Student: What is the target?

Tutor: It is MutT from a Chloroflexota bacterium, annotated as a DNA mismatch repair protein, possibly just one domain of it.

Student: These are the starting sequences.

Target: MKLENEQIKFCPICGTTIKNRSFGHPSCPNDHFVWYQDPKVAVGALVKKNEKLLLVKRKFPPHINKWSYPSGFVDAGEKVEDAARREVLEETNINVEIEKLLGVYSSKNNDTIYIAYSANALDNHIVTGSESLDASWFEVNKLPSLAFKHDQKILQRWKDLYWKNS

Minibinder: MTKEERQKMVADIVQYGLSSSELKRRFKKLSKKEQEKIIKRLRKIAKRQGMEERLELFLKKVL

In silico complex, binder last:
Amino acid sequence: MKLENEQIKFCPICGTTIKNRSFGHPSCPNDHFVWYQDPKVAVGALVKKNEKLLLVKRKFPPHINKWSYPSGFVDAGEKVEDAARREVLEETNINVEIEKLLGVYSSKNNDTIYIAYSANALDNHIVTGSESLDASWFEVNKLPSLAFKHDQKILQRWKDLYWKNS
Amino acid sequence: MTKEERQKMVADIVQYGLSSSELKRRFKKLSKKEQEKIIKRLRKIAKRQGMEERLELFLKKVL
Repeated sequence: MKLENEQIKFCPICGTTIKNRSFGHPSCPNDHFVWYQDPKVAVGALVKKNEKLLLVKRKFPPHINKWSYPSGFVDAGEKVEDAARREVLEETNINVEIEKLLGVYSSKNNDTIYIAYSANALDNHIVTGSESLDASWFEVNKLPSLAFKHDQKILQRWKDLYWKNS
Repeated sequence: MTKEERQKMVADIVQYGLSSSELKRRFKKLSKKEQEKIIKRLRKIAKRQGMEERLELFLKKVL
């Protein structure tokens, strides 16, 4: 499912037709609403405990039923590391210590910027959150297919830093 | 919540419903009656805008 390129047509407050007004942002002629087409910031964490990584099985588009790292959007005013910790806790009930930035991943025509951290699990009792179908620990050498192109890049970066050196 | 607060939350959900974890949490904390009022307005807006799929995704995440 594609979320980019959606164009708002009517003010959600007064119902007036929205036309392009200033600086390329659709806006209400009565100044009630501006449709900001800002990039979104998502954050995810490659969470390890022993020789296993924490994955969640996706419940919503894109890639329903595929495994990925726990992740979600960074809220306005939220530190990125706090968002990473929060998303892991919300989707798996696992508390983590954030370690290092693994990378920033973006692609043409995708409005989401993805920030990835490595993290160490502080406990191990998974409770699958409401936005995931499942959550589980997987051995690093027996991972399932991963949902996103950036998931494999993130894994390779993590292996370069941690796996081959241990 | 006041009518003005509801109207602003409706507009915020139109703009940020799929990308704001805080907004989803705020919606989930509302009473069933308040949620129903907001959903009724969102369905009317989404139908007129052609954004029904976007709204259904939001609702699946918060209901």

Where do they meet?

Tutor: Mostly along the target's loops, with hydrophobic residues such as Phe10, Pro12, Trp35 and Phe60, and charged ones such as Asp75 and Glu131. Every structure and outcome here is a computed prediction, untested by experiment.

Student: What does S19Y do in the binder?

Tutor: The modelled interface improves. Ser19, in a loop, lies against the target's Lys40 and Phe73. Tyrosine keeps both partners, and its ring probably covers them more fully. The binder's Ser21 also gains a hydrogen bond to target Arg86. This mutant becomes the baseline.

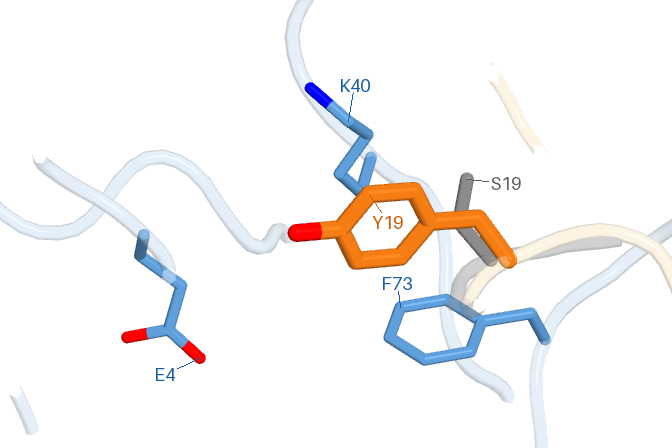
S19Y beside target Glu4, Lys40 and Phe73, with the old side chain gray, the new one orange and target residues blue. Dashes in these pictures mark polar contacts in a single prediction; the discussion ignores those that don't recur across predictions.

Student: And K60M, in helix 4?

Tutor: Computed binding holds steady, so the baseline stays. Either side chain rests against the target's Phe60, suggesting that the contact depends on chain length more than charge.

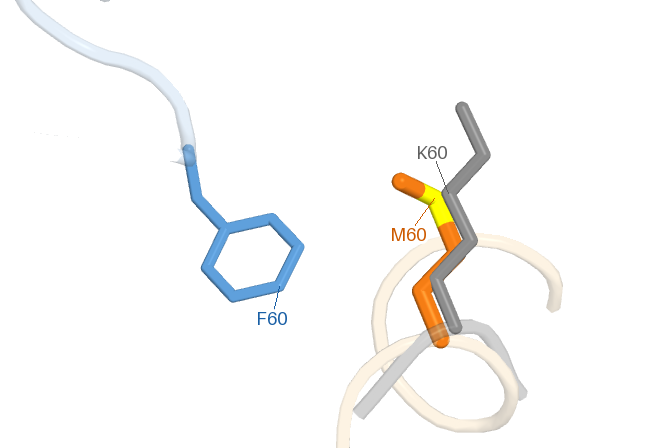
K60M with target Phe60.

Student: What about E53D, in the same helix?

Tutor: It is computed to be neutral. Glu53 forms a salt bridge with the target's Lys2 and touches its Leu3. The shorter aspartate holds neither, so those contacts seem dispensable. We keep glutamate.

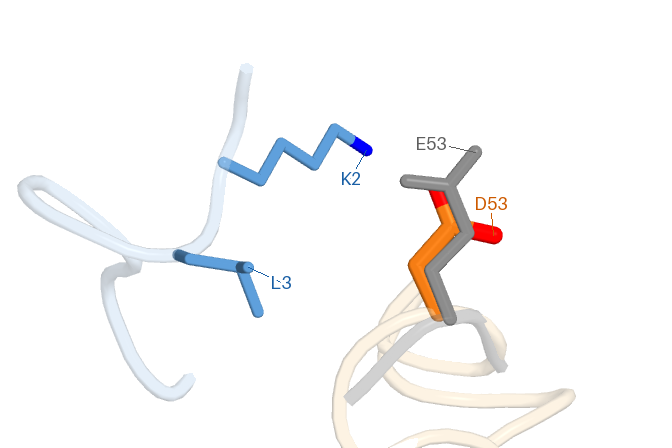
E53D with target Lys2 and Leu3.

Student: How does R48K+Q49N fare in helix 3?

Tutor: The modelled interface is about as good as before, and the pair is set aside. Like arginine, Lys48 touches the target's Phe10 and hydrogen-bonds to its Gly15 backbone, though it nestles less against that glycine. Asn49 retains glutamine's bonds to the target's Lys9 and Phe10 backbone but leaves Ile8.

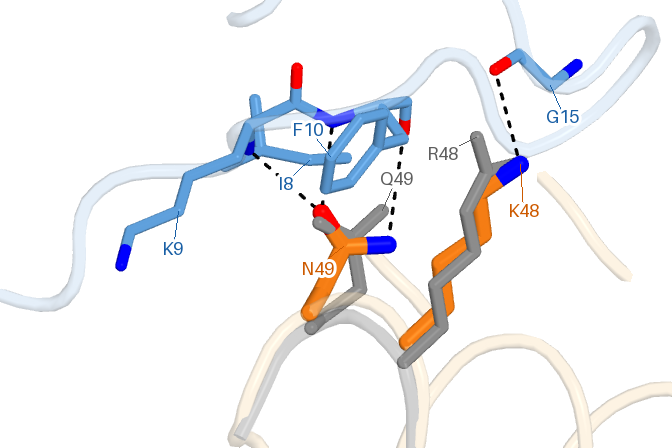
R48K+Q49N with target Ile8, Lys9, Phe10 and Gly15.

Student: What happens with Y16F+R25L?

Tutor: Predicted binding is essentially unchanged, so neither is kept. Either ring at 16, in helix 1, only grazes the target. Leu25, in helix 2, gives up arginine's salt bridges to target Asp75 and Glu90, but also removes a positive charge near target Arg86. Those effects may cancel.

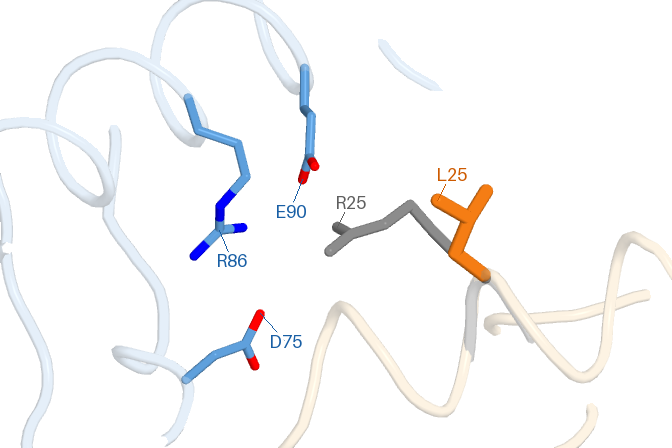
R25L with target Asp75, Arg86 and Glu90.

Student: And Q15K, in helix 1?

Tutor: The modelled interface deteriorates. Gln15 lies against the target's Phe33, Trp35 and Tyr36, hydrogen-bonding to the backbone of Val34 and Tyr36. Lysine loses Phe33 and the Tyr36 bond, and several helix 3 contacts slip. An amide can both donate and accept hydrogen bonds, while lysine only donates, which may explain why glutamine stays.

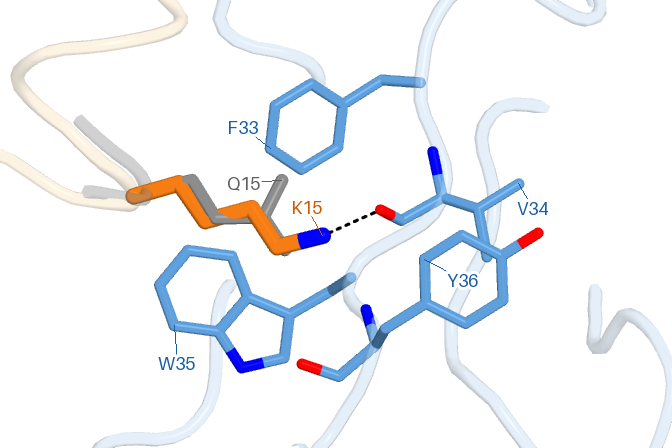
Q15K with target Phe33, Val34, Trp35 and Tyr36.

Student: What does Q49T do?

Tutor: It is predicted to diminish binding and is dropped. Threonine only brushes the target's Ile8, Lys9 and Phe10, losing glutamine's backbone hydrogen bonds, and binder Arg48 loses its bond to target Gly15. The short, branched side chain probably cannot reach that backbone.

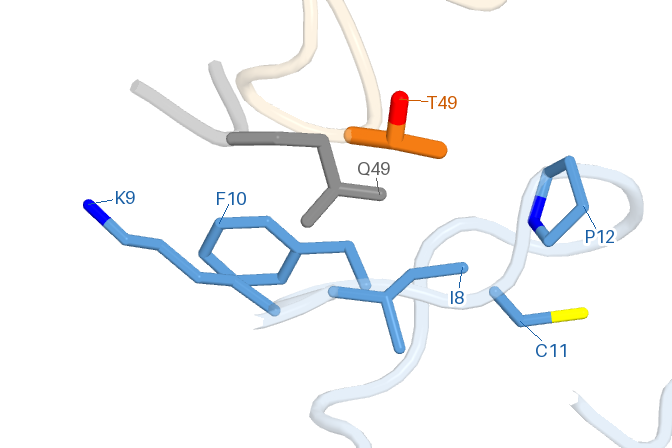
Q49T with target Ile8, Lys9, Phe10, Cys11 and Pro12.

Student: What about Y19G+M51N?

Tutor: Computed binding goes down, so the baseline stands. Gly19 leaves the target's Lys40 and scarcely meets Phe73. In helix 4, Met51 lies against target Glu6 and Ile8, whereas asparagine just skims Glu6. Both replacements remove nonpolar surface, and either could be responsible.

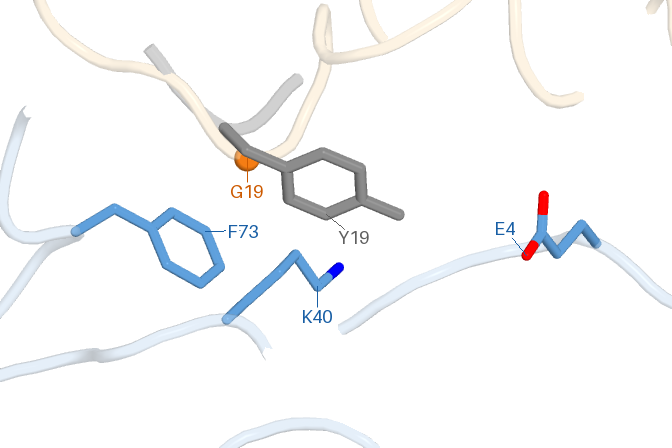
Y19G with target Glu4, Lys40 and Phe73.

Student: And R54K, also in helix 4?

Tutor: The prediction hardly moves, and arginine stays. Arg54 has only glancing contact with the target's Leu3, Glu6 and Trp35. Lysine settles against target Glu4, while binder Met51 loses Glu6, perhaps an even trade.

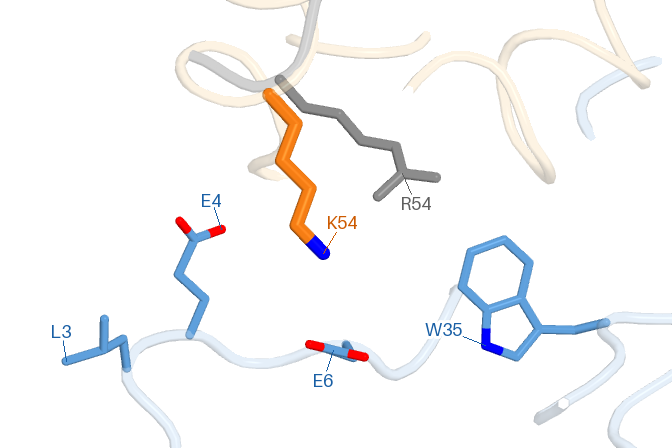
R54K with target Leu3, Glu4, Glu6 and Trp35.

Student: How does Q49N fare alone?

Tutor: It is predicted to boost binding and joins the baseline. Asparagine gives up target Ile8 but keeps the Phe10 contact and the backbone bonds to Lys9 and Phe10, while binder Arg54 now meets target Glu6. A shorter amide may make those bonds with less flexibility to lose. The earlier neutral pair suggests that R48K offsets this gain.

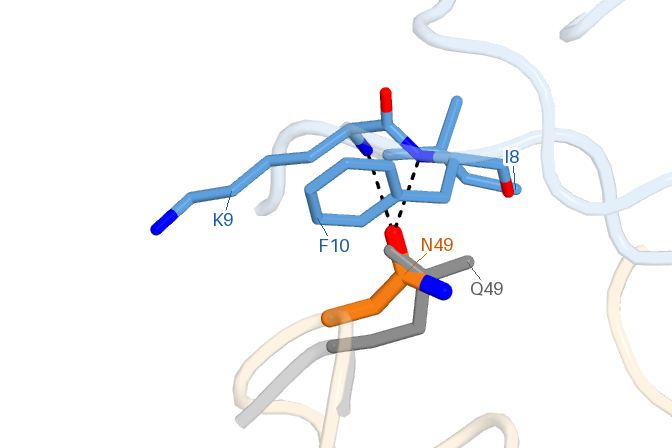
Q49N with target Ile8, Lys9 and Phe10.

Student: What comes of K24E+L57F?

Tutor: Computed binding stays level, and neither is adopted. In helix 2, Glu24 turns a salt bridge with the target's Glu131 into a meeting of like charges. In helix 4, Phe57 keeps leucine's contact with target Phe60 and adds Leu3 and Pro61. The extra contact may compensate for the repulsion.

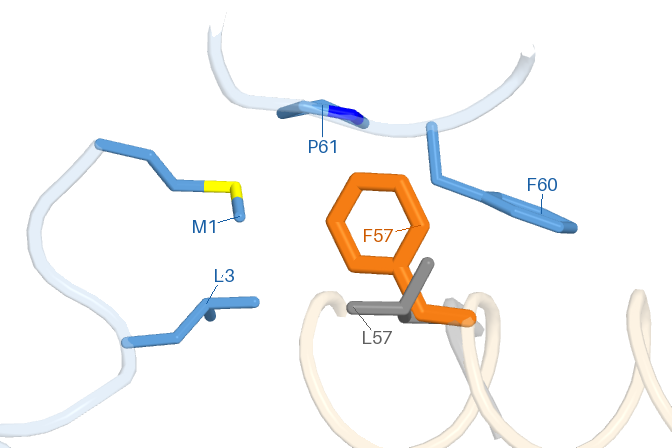
L57F with target Met1, Leu3, Phe60 and Pro61.

Student: And R41E+R54F?

Tutor: That pair is computed to be unfavorable and is discarded. Arg41, in helix 3, hydrogen-bonds to the target's Pro12 backbone, and glutamate has no donor to match it. Phe54 exchanges arginine's salt bridge with target Glu6 for contact with Leu3, while binder Met51 loses target Ile8 and Trp35. The cost cannot be assigned to either replacement alone.

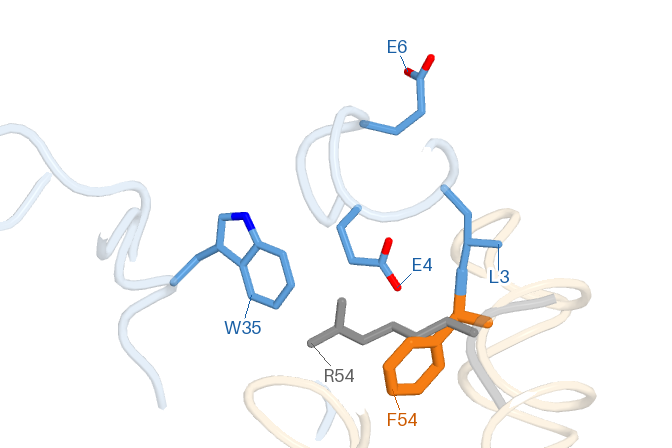
R54F with target Leu3, Glu4, Glu6 and Trp35.

Student: What does K60M do on the current baseline?

Tutor: Again, predicted binding is much the same. Methionine takes over lysine's contact with the target's Phe60, and binder Arg54 eases away from target Glu6. Lysine remains.

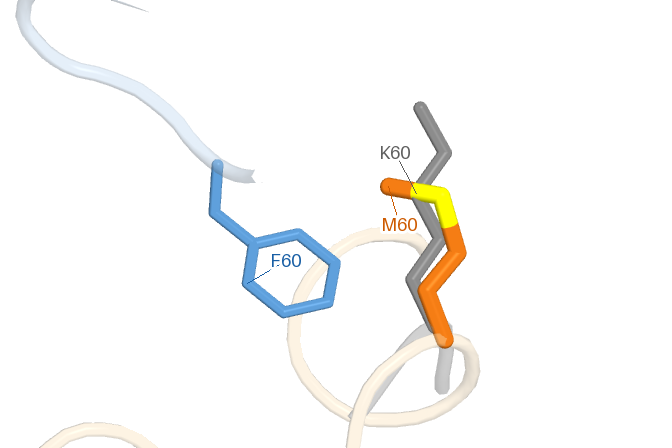
K60M next to target Phe60.

Student: What about Y19W?

Tutor: The modelled interface neither improves nor deteriorates, so tyrosine stays. Tryptophan covers the same target residues, Lys40 and Phe73, while binder Lys24 loses its bridge to target Glu131. The larger ring seems to offer no net advantage.

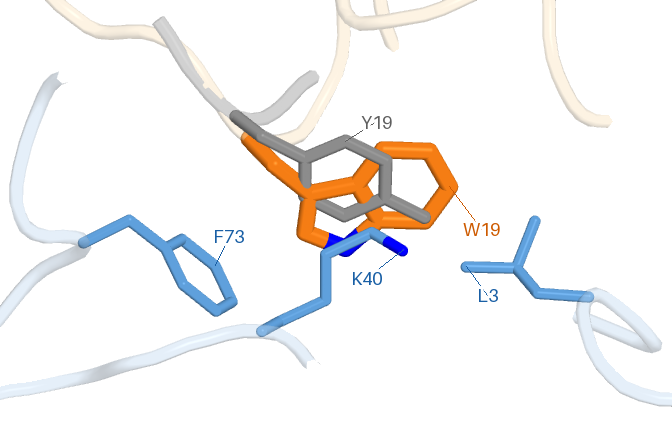
Y19W with target Leu3, Lys40 and Phe73.

Student: And E22R+I45V?

Tutor: Computed binding goes up, and both enter the baseline. In helix 2, Arg22 keeps the hydrogen bond from its backbone to the target's Asp75 and now also leans against that residue, where a positive charge plausibly suits better than a negative one. In helix 3, Val45 touches target Pro12 as isoleucine does. Its smaller size may let the binder settle closer, since Ala11 now reaches target Pro12 and Arg41 bonds to the target's Ile13 backbone. Neither replacement is seen alone, so the credit is unresolved.

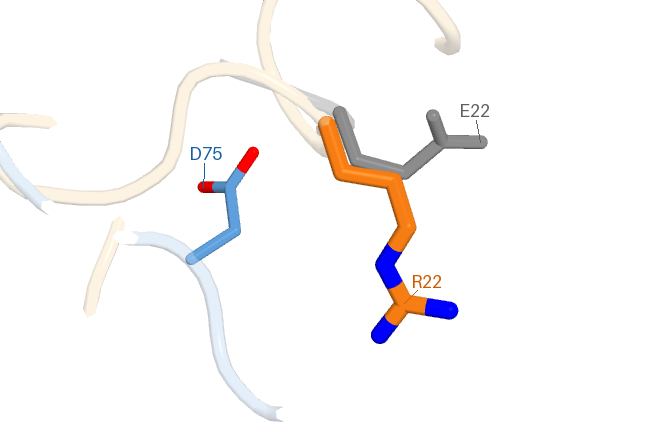
E22R with target Asp75.

Student: What does K24R+K47E do?

Tutor: It is computed to make little difference and is not kept. Arg24 preserves lysine's salt bridge with the target's Glu131, which binder Lys61 now also pairs with. Position 47, in helix 3, has no lasting target contact with either charge.

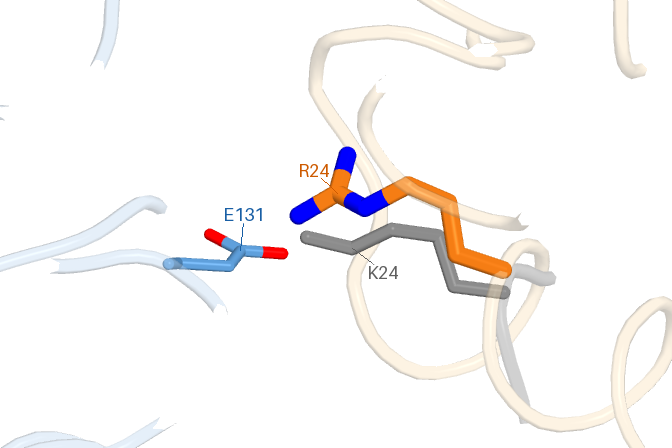
K24R with target Glu131.

Student: Which design comes out best overall?

Tutor: The one carrying S19Y+E22R+I45V+Q49N. It is predicted to bind far better than the start, with a confidently modelled interface.

Its sequence: MTKEERQKMVADIVQYGLYSSRLKRRFKKLSKKEQEKIIKRLRKVAKRNGMEERLELFLKKVL

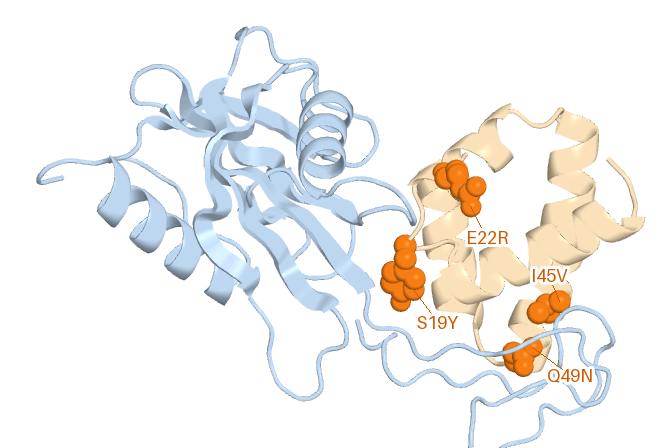
The whole final complex, with the target pale blue, the binder pale orange and side chains that differ from the start as orange spheres.

Student: So what does this target want from a binder?

Tutor: The predictions favor amides that bond to its exposed backbone: Gln15 at target Val34 and Tyr36, and Asn49 at target Lys9 and Phe10, supported by binder Arg41 and Arg48. They favor an aromatic ring at 19 over target Lys40 and Phe73 and, as a pair, Arg22 beside target Asp75 with Val45 against target Pro12. Binder positions 24, 53 and 60 look tolerant. Avoid lysine at 15, threonine at 49, and the combinations that strip nonpolar bulk from 19 and 51 or swap the arginines at 41 and 54 for glutamate and phenylalanine.